# A nanobody against a DUF3047 domain protein from Idiomarina

The starting design was a 126-residue nanobody that met its target, a DUF3047 domain-containing protein from Idiomarina, mainly through CDR3. Structures and outcomes here are model predictions, unverified by experiment.

Target: MFARPLVCAFAIFYFPVAASAQTFFPSEIVNWHSRSFSGDSDYQYKKTPCGTPYLEASCKSGNASALFHEQEISISKETTLEWTWRLPEPATNNQDERSKIGDDFNARIYVVVKRGFLNLATRAINYVWTSKEPVGSSWENPFSDQAIMLSVADRGAPVQQWQTIHRYIKADFKRYHGIDVDTIDGIAVMVDCDNEHTPRAFHLRQIRIIP

Starting nanobody: QVQLVESGGGLVQPGGSLRLSCAASGSLASIEMVGWYRQAPGKQRELVAHITSSLKADYADSVKGRFTISRDNAKNTVYLQMNSLKPEDTAVYYCNEVRLIYYYGLTTLDLTGLSWGQGTQVTVSS

Structure prediction before any mutation:
């Protein structure tokens, strides 16, 4: 008589974590400082049926807000930003994603480097899940050339499946902004619906900074 | 609308000093943050120093330790004391309000709607 195992798979193996890795759990991220651009996006702490915690991020038509964490974090050429996300529904955008009207994304993580006095030389990279632009596409944000948009997932990625993204922060700032950075000053998560009248959502597990 | 008029520029040798003045036509106290900008030939205008109504000052790295901004609200005047001048300080200097906007974690200057005076030329050469 065969006992069937539980359907829920635990992917957590015991690996030693590199010294000084910093992890932001969904229970922390949900309490990050909120900044509204138009109404509020909805950020909730949830668990899968197997008890895996995640952040549920969603917006209704016209709403956009981000969750921000401000912290100076030292980085080297080996330092990676790692996160795991999924879309519950396929990403859609009826507008040109490079345009102001099309600047609504199901999921974005962005990193900020403050520079110059009054922070006037601040630079950002927005890691976005696109519906039209293929992975590897980059463009200046249509509202500010201090931010570069970079597609790290597109409509070819599986829906409802967790995807893990790894980025070398120092290399990305060198490639996309032409600057050498030794620190970052903030991380944000966002779902936005303020330019199109289409609901959007994504799910996020932890964000990690790995030395 | 408060107008700001710059004066005090001139020709000076490297290592020399100049004091710029900025006279306001109305109440300087109504302006929370005021600053000195400069524009070298072929370059964009850049902010080099600012001072708040509470007299807190800060400076761009290129001038820190050499330039001092001060503000006298009673005289409606802002000053820039420039010491240890270098050839790269050669520019037209402007005084104006400092307005900032915040966008997605970014801070940018809002130059829309600002009126610029003629400025005052500073030339540093041997």

Residues are numbered sequentially along each chain, without an antibody scheme. Binder L47, A60, H50 and L100 gathered around target loop residues F117 and L118. In CDR3, Y103 lay against target F143 and S144, Y104 against target F37 and M190, and L106, T107 and L109 along target N119 to R123 and Q146. Each design was made from, and compared with, the best so far: the working design.

## V98Y + L109I

In CDR3, V98 grazed target L118 and L109 rested on target L120. Predicted affinity fell sharply, and no reliable pose emerged. Tyrosine may have crowded the loop's base, but the two mutations could not be separated.

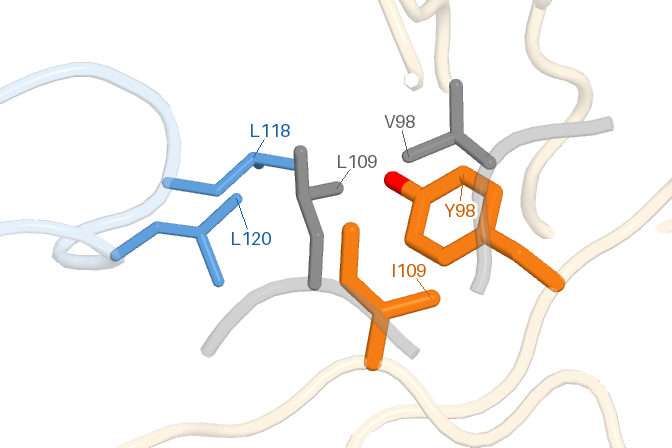
V98Y and L109I near target L118 and L120, with old side chains gray, new ones orange and target residues blue. Throughout, dashed lines are the polar contacts of just the one model drawn; some don't hold up in repeat predictions, and the text doesn't count them.

## Y59S + L100I

Y59, in CDR2, brushed target F117, while L100 packed against target L118. Predicted binding was essentially unchanged. S59 kept its glancing contact and I100 lightly touched target L118 and L120, suggesting the tyrosine ring was dispensable.

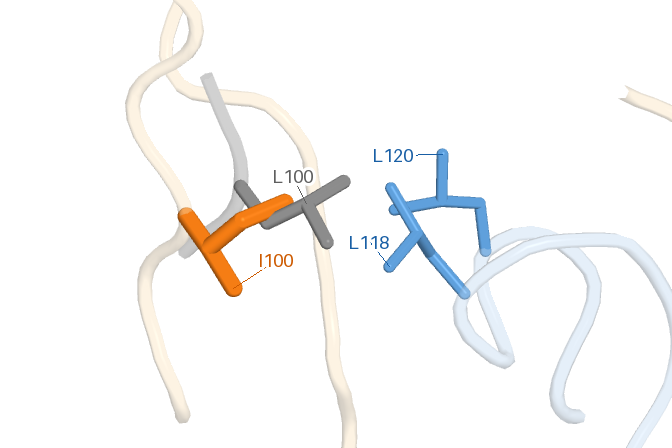
L100I beside target L118 and L120.

## Y59A + Y102E

Y59 skimmed target F117, and Y102, in CDR3, skimmed target R35. This design was predicted to bind more tightly and became the working design. A59 still grazed F117, while E102 sat near the like-charged target E70, so the contacts did not explain the gain.

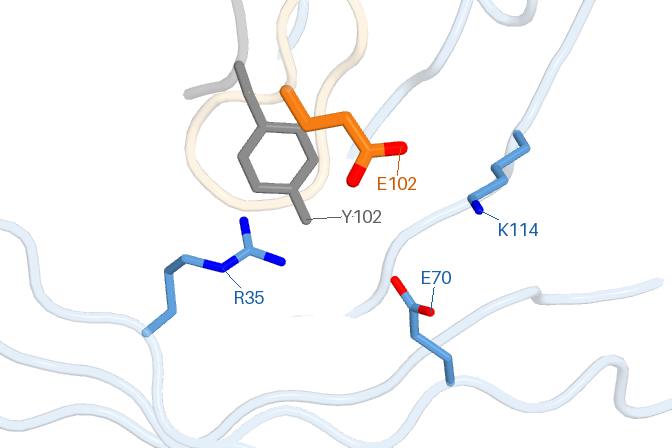
Y102E with target R35, E70 and K114.

## L100W + T107S

L100 lay against target L118, and T107 against target N119. The pair brought a large predicted loss, with no dependable pose. Since isoleucine had been tolerated at 100, tryptophan's bulk was a plausible cause, though losing threonine's methyl could also have mattered.

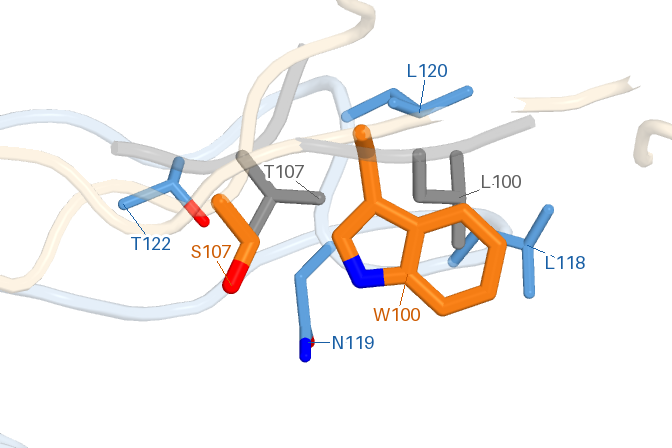
L100W and T107S near target L118, N119, L120 and T122.

## D58S + T108Y

D58, in CDR2, contacted target F117, and T108 just reached target L120 and Q146. Predicted affinity held level. S58 stayed on F117, Y108 packed against and hydrogen-bonded to target S144, and binder Y103 picked up target F37. The added contacts brought no net benefit.

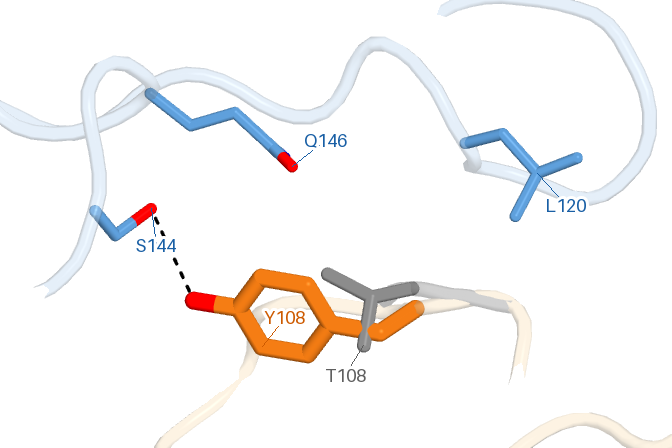
T108Y with target L120, S144 and Q146.

## E102M + L106A + L109F

E102 sat near target E70, L106 covered target T122, R123 and Q146, and L109 met target L120. The design was predicted to bind far worse and could not be placed reliably. Alanine may have removed needed packing at 106, although any of the mutations could have contributed.

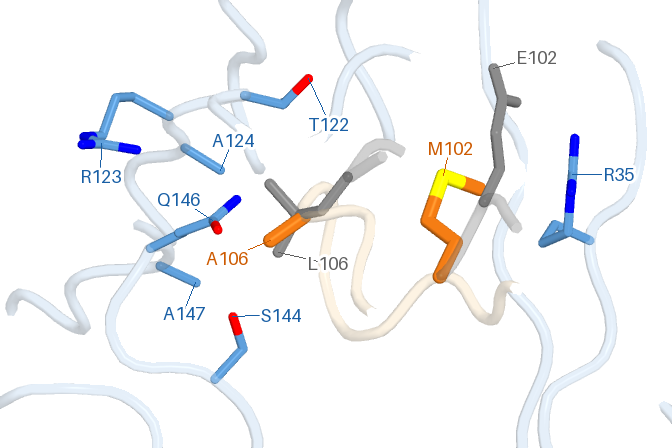
E102M and L106A near target R35, T122, R123 and Q146.

## L106H + L109W

These leucines held target T122, R123 and Q146 from position 106, and target L120 from 109. Replacing both was predicted to weaken binding greatly, leaving no credible pose. The rigid rings may have fitted poorly where flexible aliphatic chains had been.

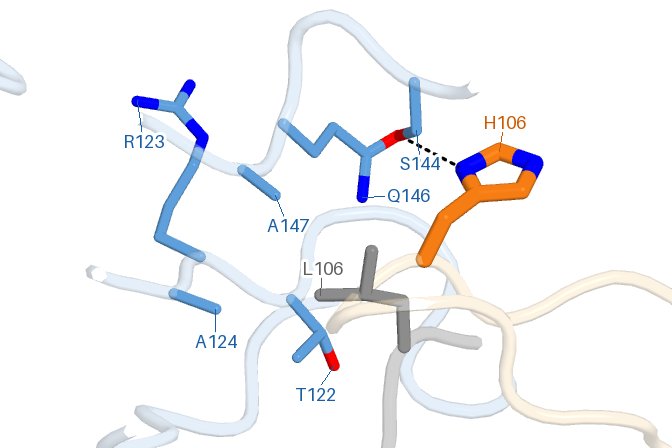
L106H among target T122, R123, S144 and Q146.

## V98F + G105A + L106A

V98 grazed target L118, G105 lay lightly over target R35, F68, V112 and T122, and L106 packed beside target R123. Again predicted affinity dropped steeply, without a trustworthy pose. An aromatic at 98 and alanine at 106 had each appeared in an earlier large loss, making both suspects.

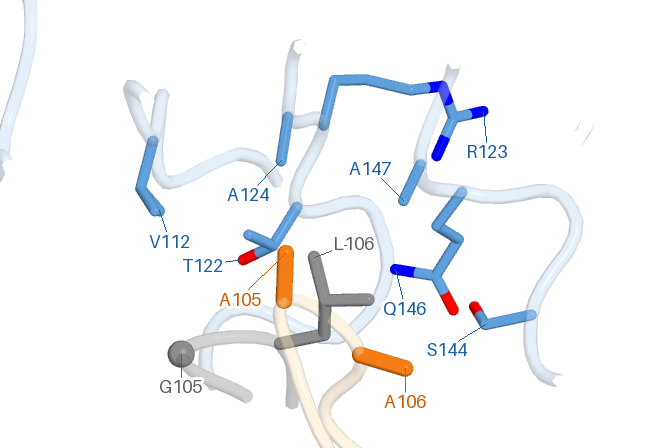
G105A and L106A near target V112, T122, R123 and Q146.

## D58N + Y104L + G105S

D58 touched target F117, Y104 sat on target F37 and M190, and G105 skirted target V112. There was no appreciable predicted change. N58 loosened its contact, L104 added target Y110, S105 packed on V112, and binder Y103 reached F37. Position 104 apparently did not require a ring.

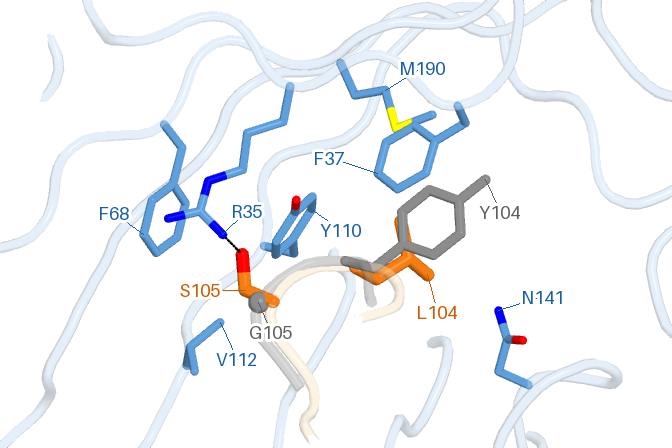
Y104L and G105S with target F37, Y110, V112 and M190.

## H50V + L106H

H50, in CDR2, packed against target F117 and L118, and L106 against target T122, R123 and Q146. This design was predicted to bind more weakly. V50 kept both partners, H106 traded R123 for packing and a hydrogen bond with target S144, and binder Y104 gained target F143. The polar contact may have been a poor substitute for leucine's fit. Because a pose survived, L109W looked more culpable in the earlier L106H design.

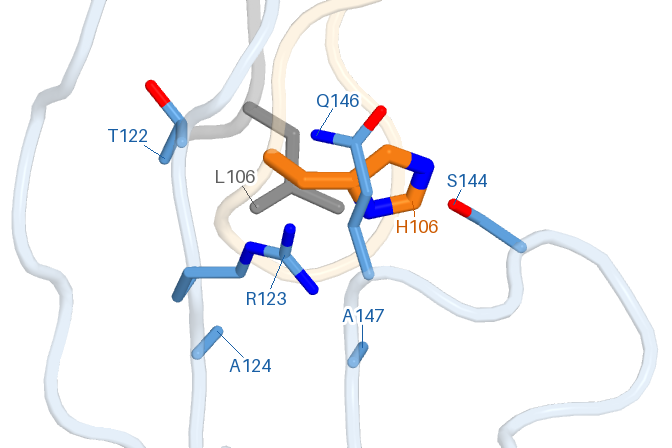
L106H with target T122, R123, S144 and Q146.

## Y104F + G105N

Y104 rested on target F37 and M190, while G105 only brushed target F68 and its neighbours. Predicted binding stayed about the same. F104 added target Y110, and N105 packed on F68 and hydrogen-bonded to Y110. There seemed to be spare room at 105.

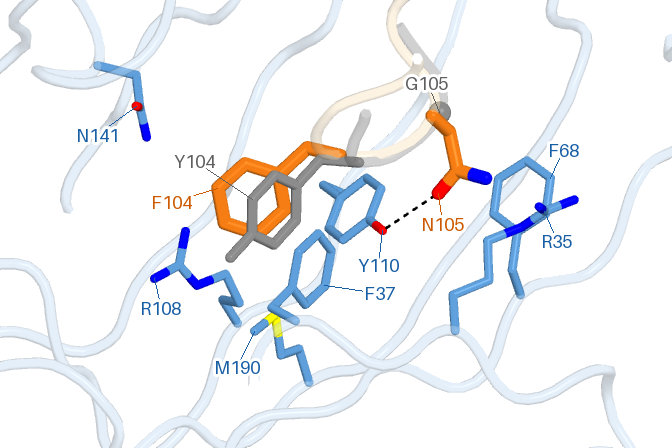
Y104F and G105N near target F37, F68, Y110 and M190.

## M33V + D58Y + Y104I

M33, in CDR1, contacted target L118, D58 met target F117, and Y104 covered target F37 and M190. A severe predicted loss followed, and the pose became uncertain. Leucine had been tolerated at 104, so isoleucine's branching near the backbone, or either of the other mutations, may have been responsible.

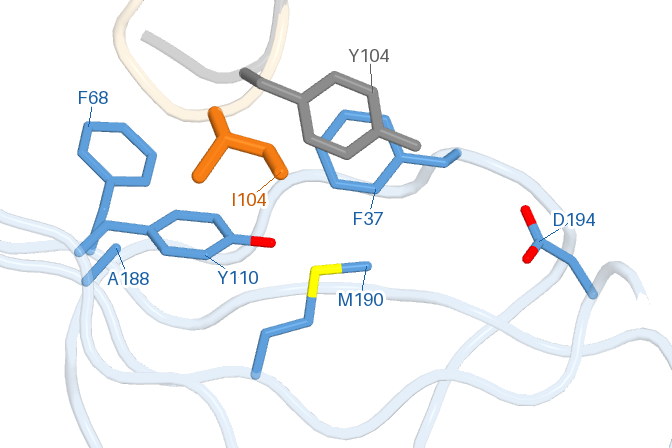
Y104I with target F37, Y110 and M190.

## V98I + G105A

V98 made marginal contact with target L118, as G105 did with target F68. Predicted affinity neither rose nor fell. I98 had no consistent target contact, and A105 packed on F68. This suggested that G105A was not behind the earlier loss with V98F + L106A.

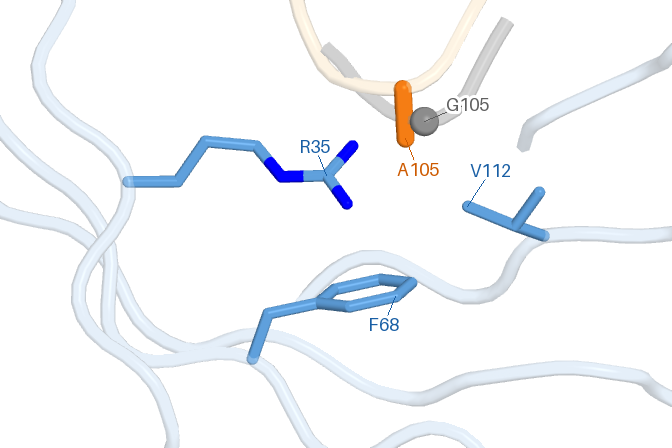
G105A beside target R35, F68 and V112.

## Y104F + G105Y + T107P

Y104 lay on target F37 and M190, G105 grazed target R35 and F68, and T107 met target N119. The combination was predicted to strengthen binding and became the working design. F104 extended its packing to target A66, Y110 and A188, with a backbone hydrogen bond to Y110. Y105 packed against R35 and F68, P107 kept N119, and binder L100 eased off target L118. Tyrosine probably filled vacant space and proline may have stiffened the loop, but neither was tested alone.

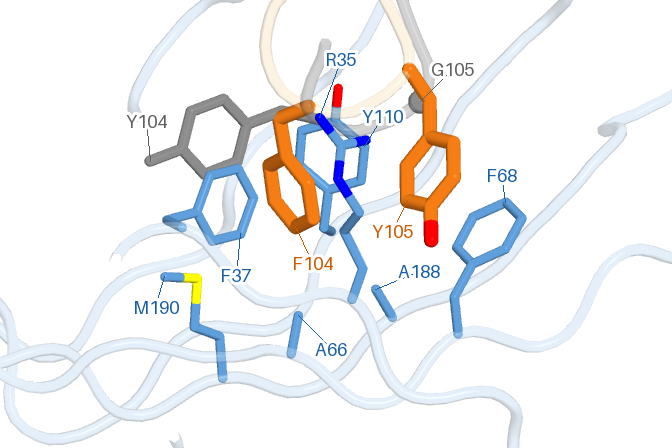
Y104F and G105Y among target R35, F37, F68, Y110 and M190.

## L100I + Y103R + Y105K

L100 now only brushed target L118 and L120, Y103 packed on target F143 and S144, and Y105 on target R35 and F68. The design was predicted to bind much more weakly. I100 met L120, but R103 found no stable partner, and K105, though still on F68, sat near the positive R35. Binder F104 lost target A66 and its hydrogen bond. Lost aromatic packing and charge repulsion were likely causes.

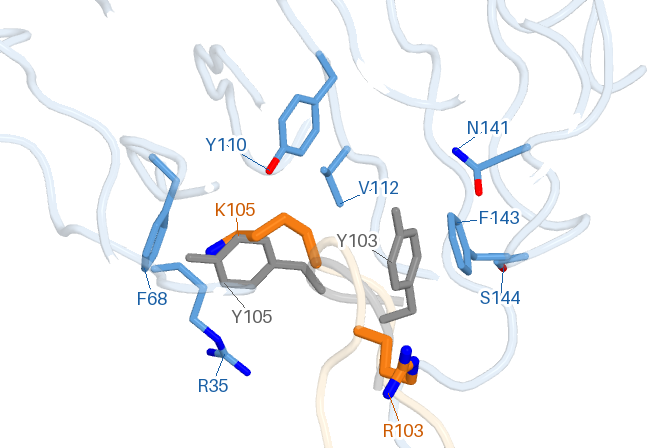
Y103R and Y105K near target R35, F68, F143 and S144.

## Y103D + F104Y

Y103 leaned on target F143 and S144, and F104 nestled among target F37, A66, Y110, A188 and M190. Predicted affinity fell a long way. Binder D103 merely grazed F37, while Y104 held only F37 and F143. Since earlier working designs had tyrosine at 104, losing the ring at 103 seemed the likelier cause.

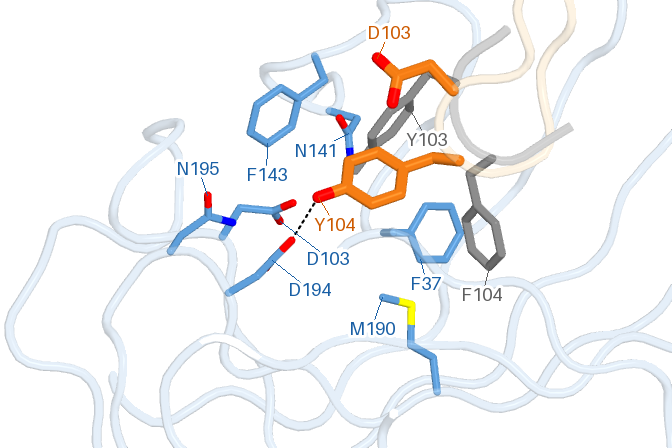
Y103D and F104Y near target F37, F143, M190 and D194.

## H50D + F104R + L109N

H50 packed on target F117 and L118, F104 occupied the hollow around target F37 and M190, and L109 touched target L120. The result was a predicted gain, and all three mutations were kept. R104 retained F37 and M190 and formed salt bridges with target D192 and D194, despite nearby target R108. D50 made only light contact, and N109 stayed on L120. Binder L100 packed on L118 and L120, P107's backbone hydrogen-bonded to target Q146, and M33 left L118. Arginine plausibly suited a greasy hollow with an acidic edge, though its contribution was not isolated.

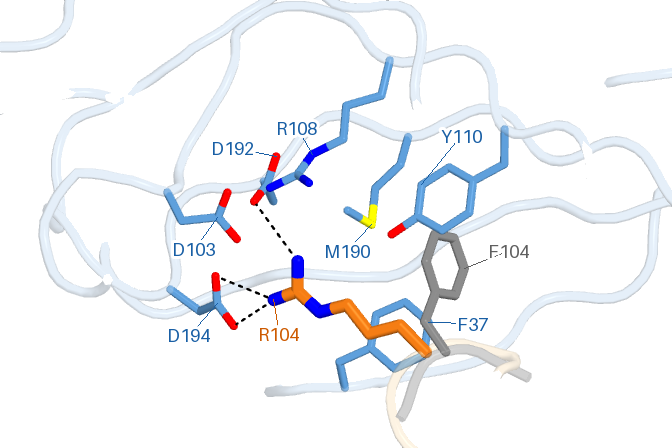
F104R with target F37, R108, M190, D192 and D194.

## The final design

That last design was the best overall, carrying H50D, Y59A, Y102E, Y104R, G105Y, T107P and L109N. It was predicted to bind far better than the start, with moderate confidence in the interface. Here binder E102 formed a salt bridge with target R35, and T108 hydrogen-bonded to target Q146.

Final nanobody: QVQLVESGGGLVQPGGSLRLSCAASGSLASIEMVGWYRQAPGKQRELVADITSSLKADAADSVKGRFTISRDNAKNTVYLQMNSLKPEDTAVYYCNEVRLIEYRYLPTNDLTGLSWGQGTQVTVSS

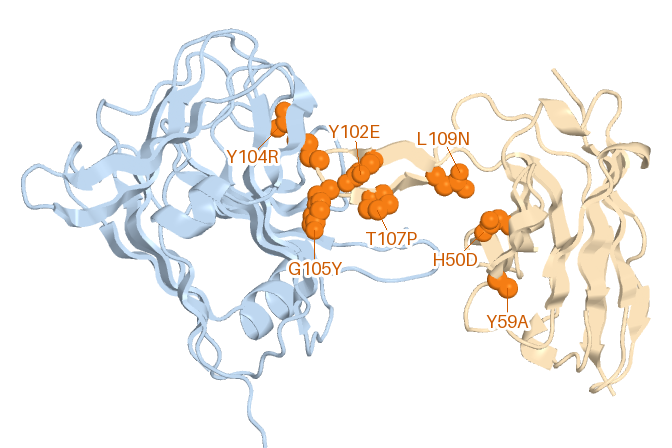
The final complex, target pale blue and binder pale orange, with mutated side chains as orange spheres.

## What this target wants

The predictions favor an interface carried by binder positions 102 to 107: glutamate at 102 for target R35, an aromatic at 103 against target F143, and tyrosine at 105 over target R35 and F68. At 104, leucine and phenylalanine fitted target F37 and M190, while arginine also reached target D192 and D194. Leucine at 106 and proline at 107 suited the surface around target T122 and Q146. Binder L47, D58, A60 and L100 covered the target's F117 to L120 loop.

The predictions argue against charge at 103, lysine at 105, replacing L106, and bulky aromatics at 98, 100 or 109. All these preferences came from combined mutations, so each remains an inference.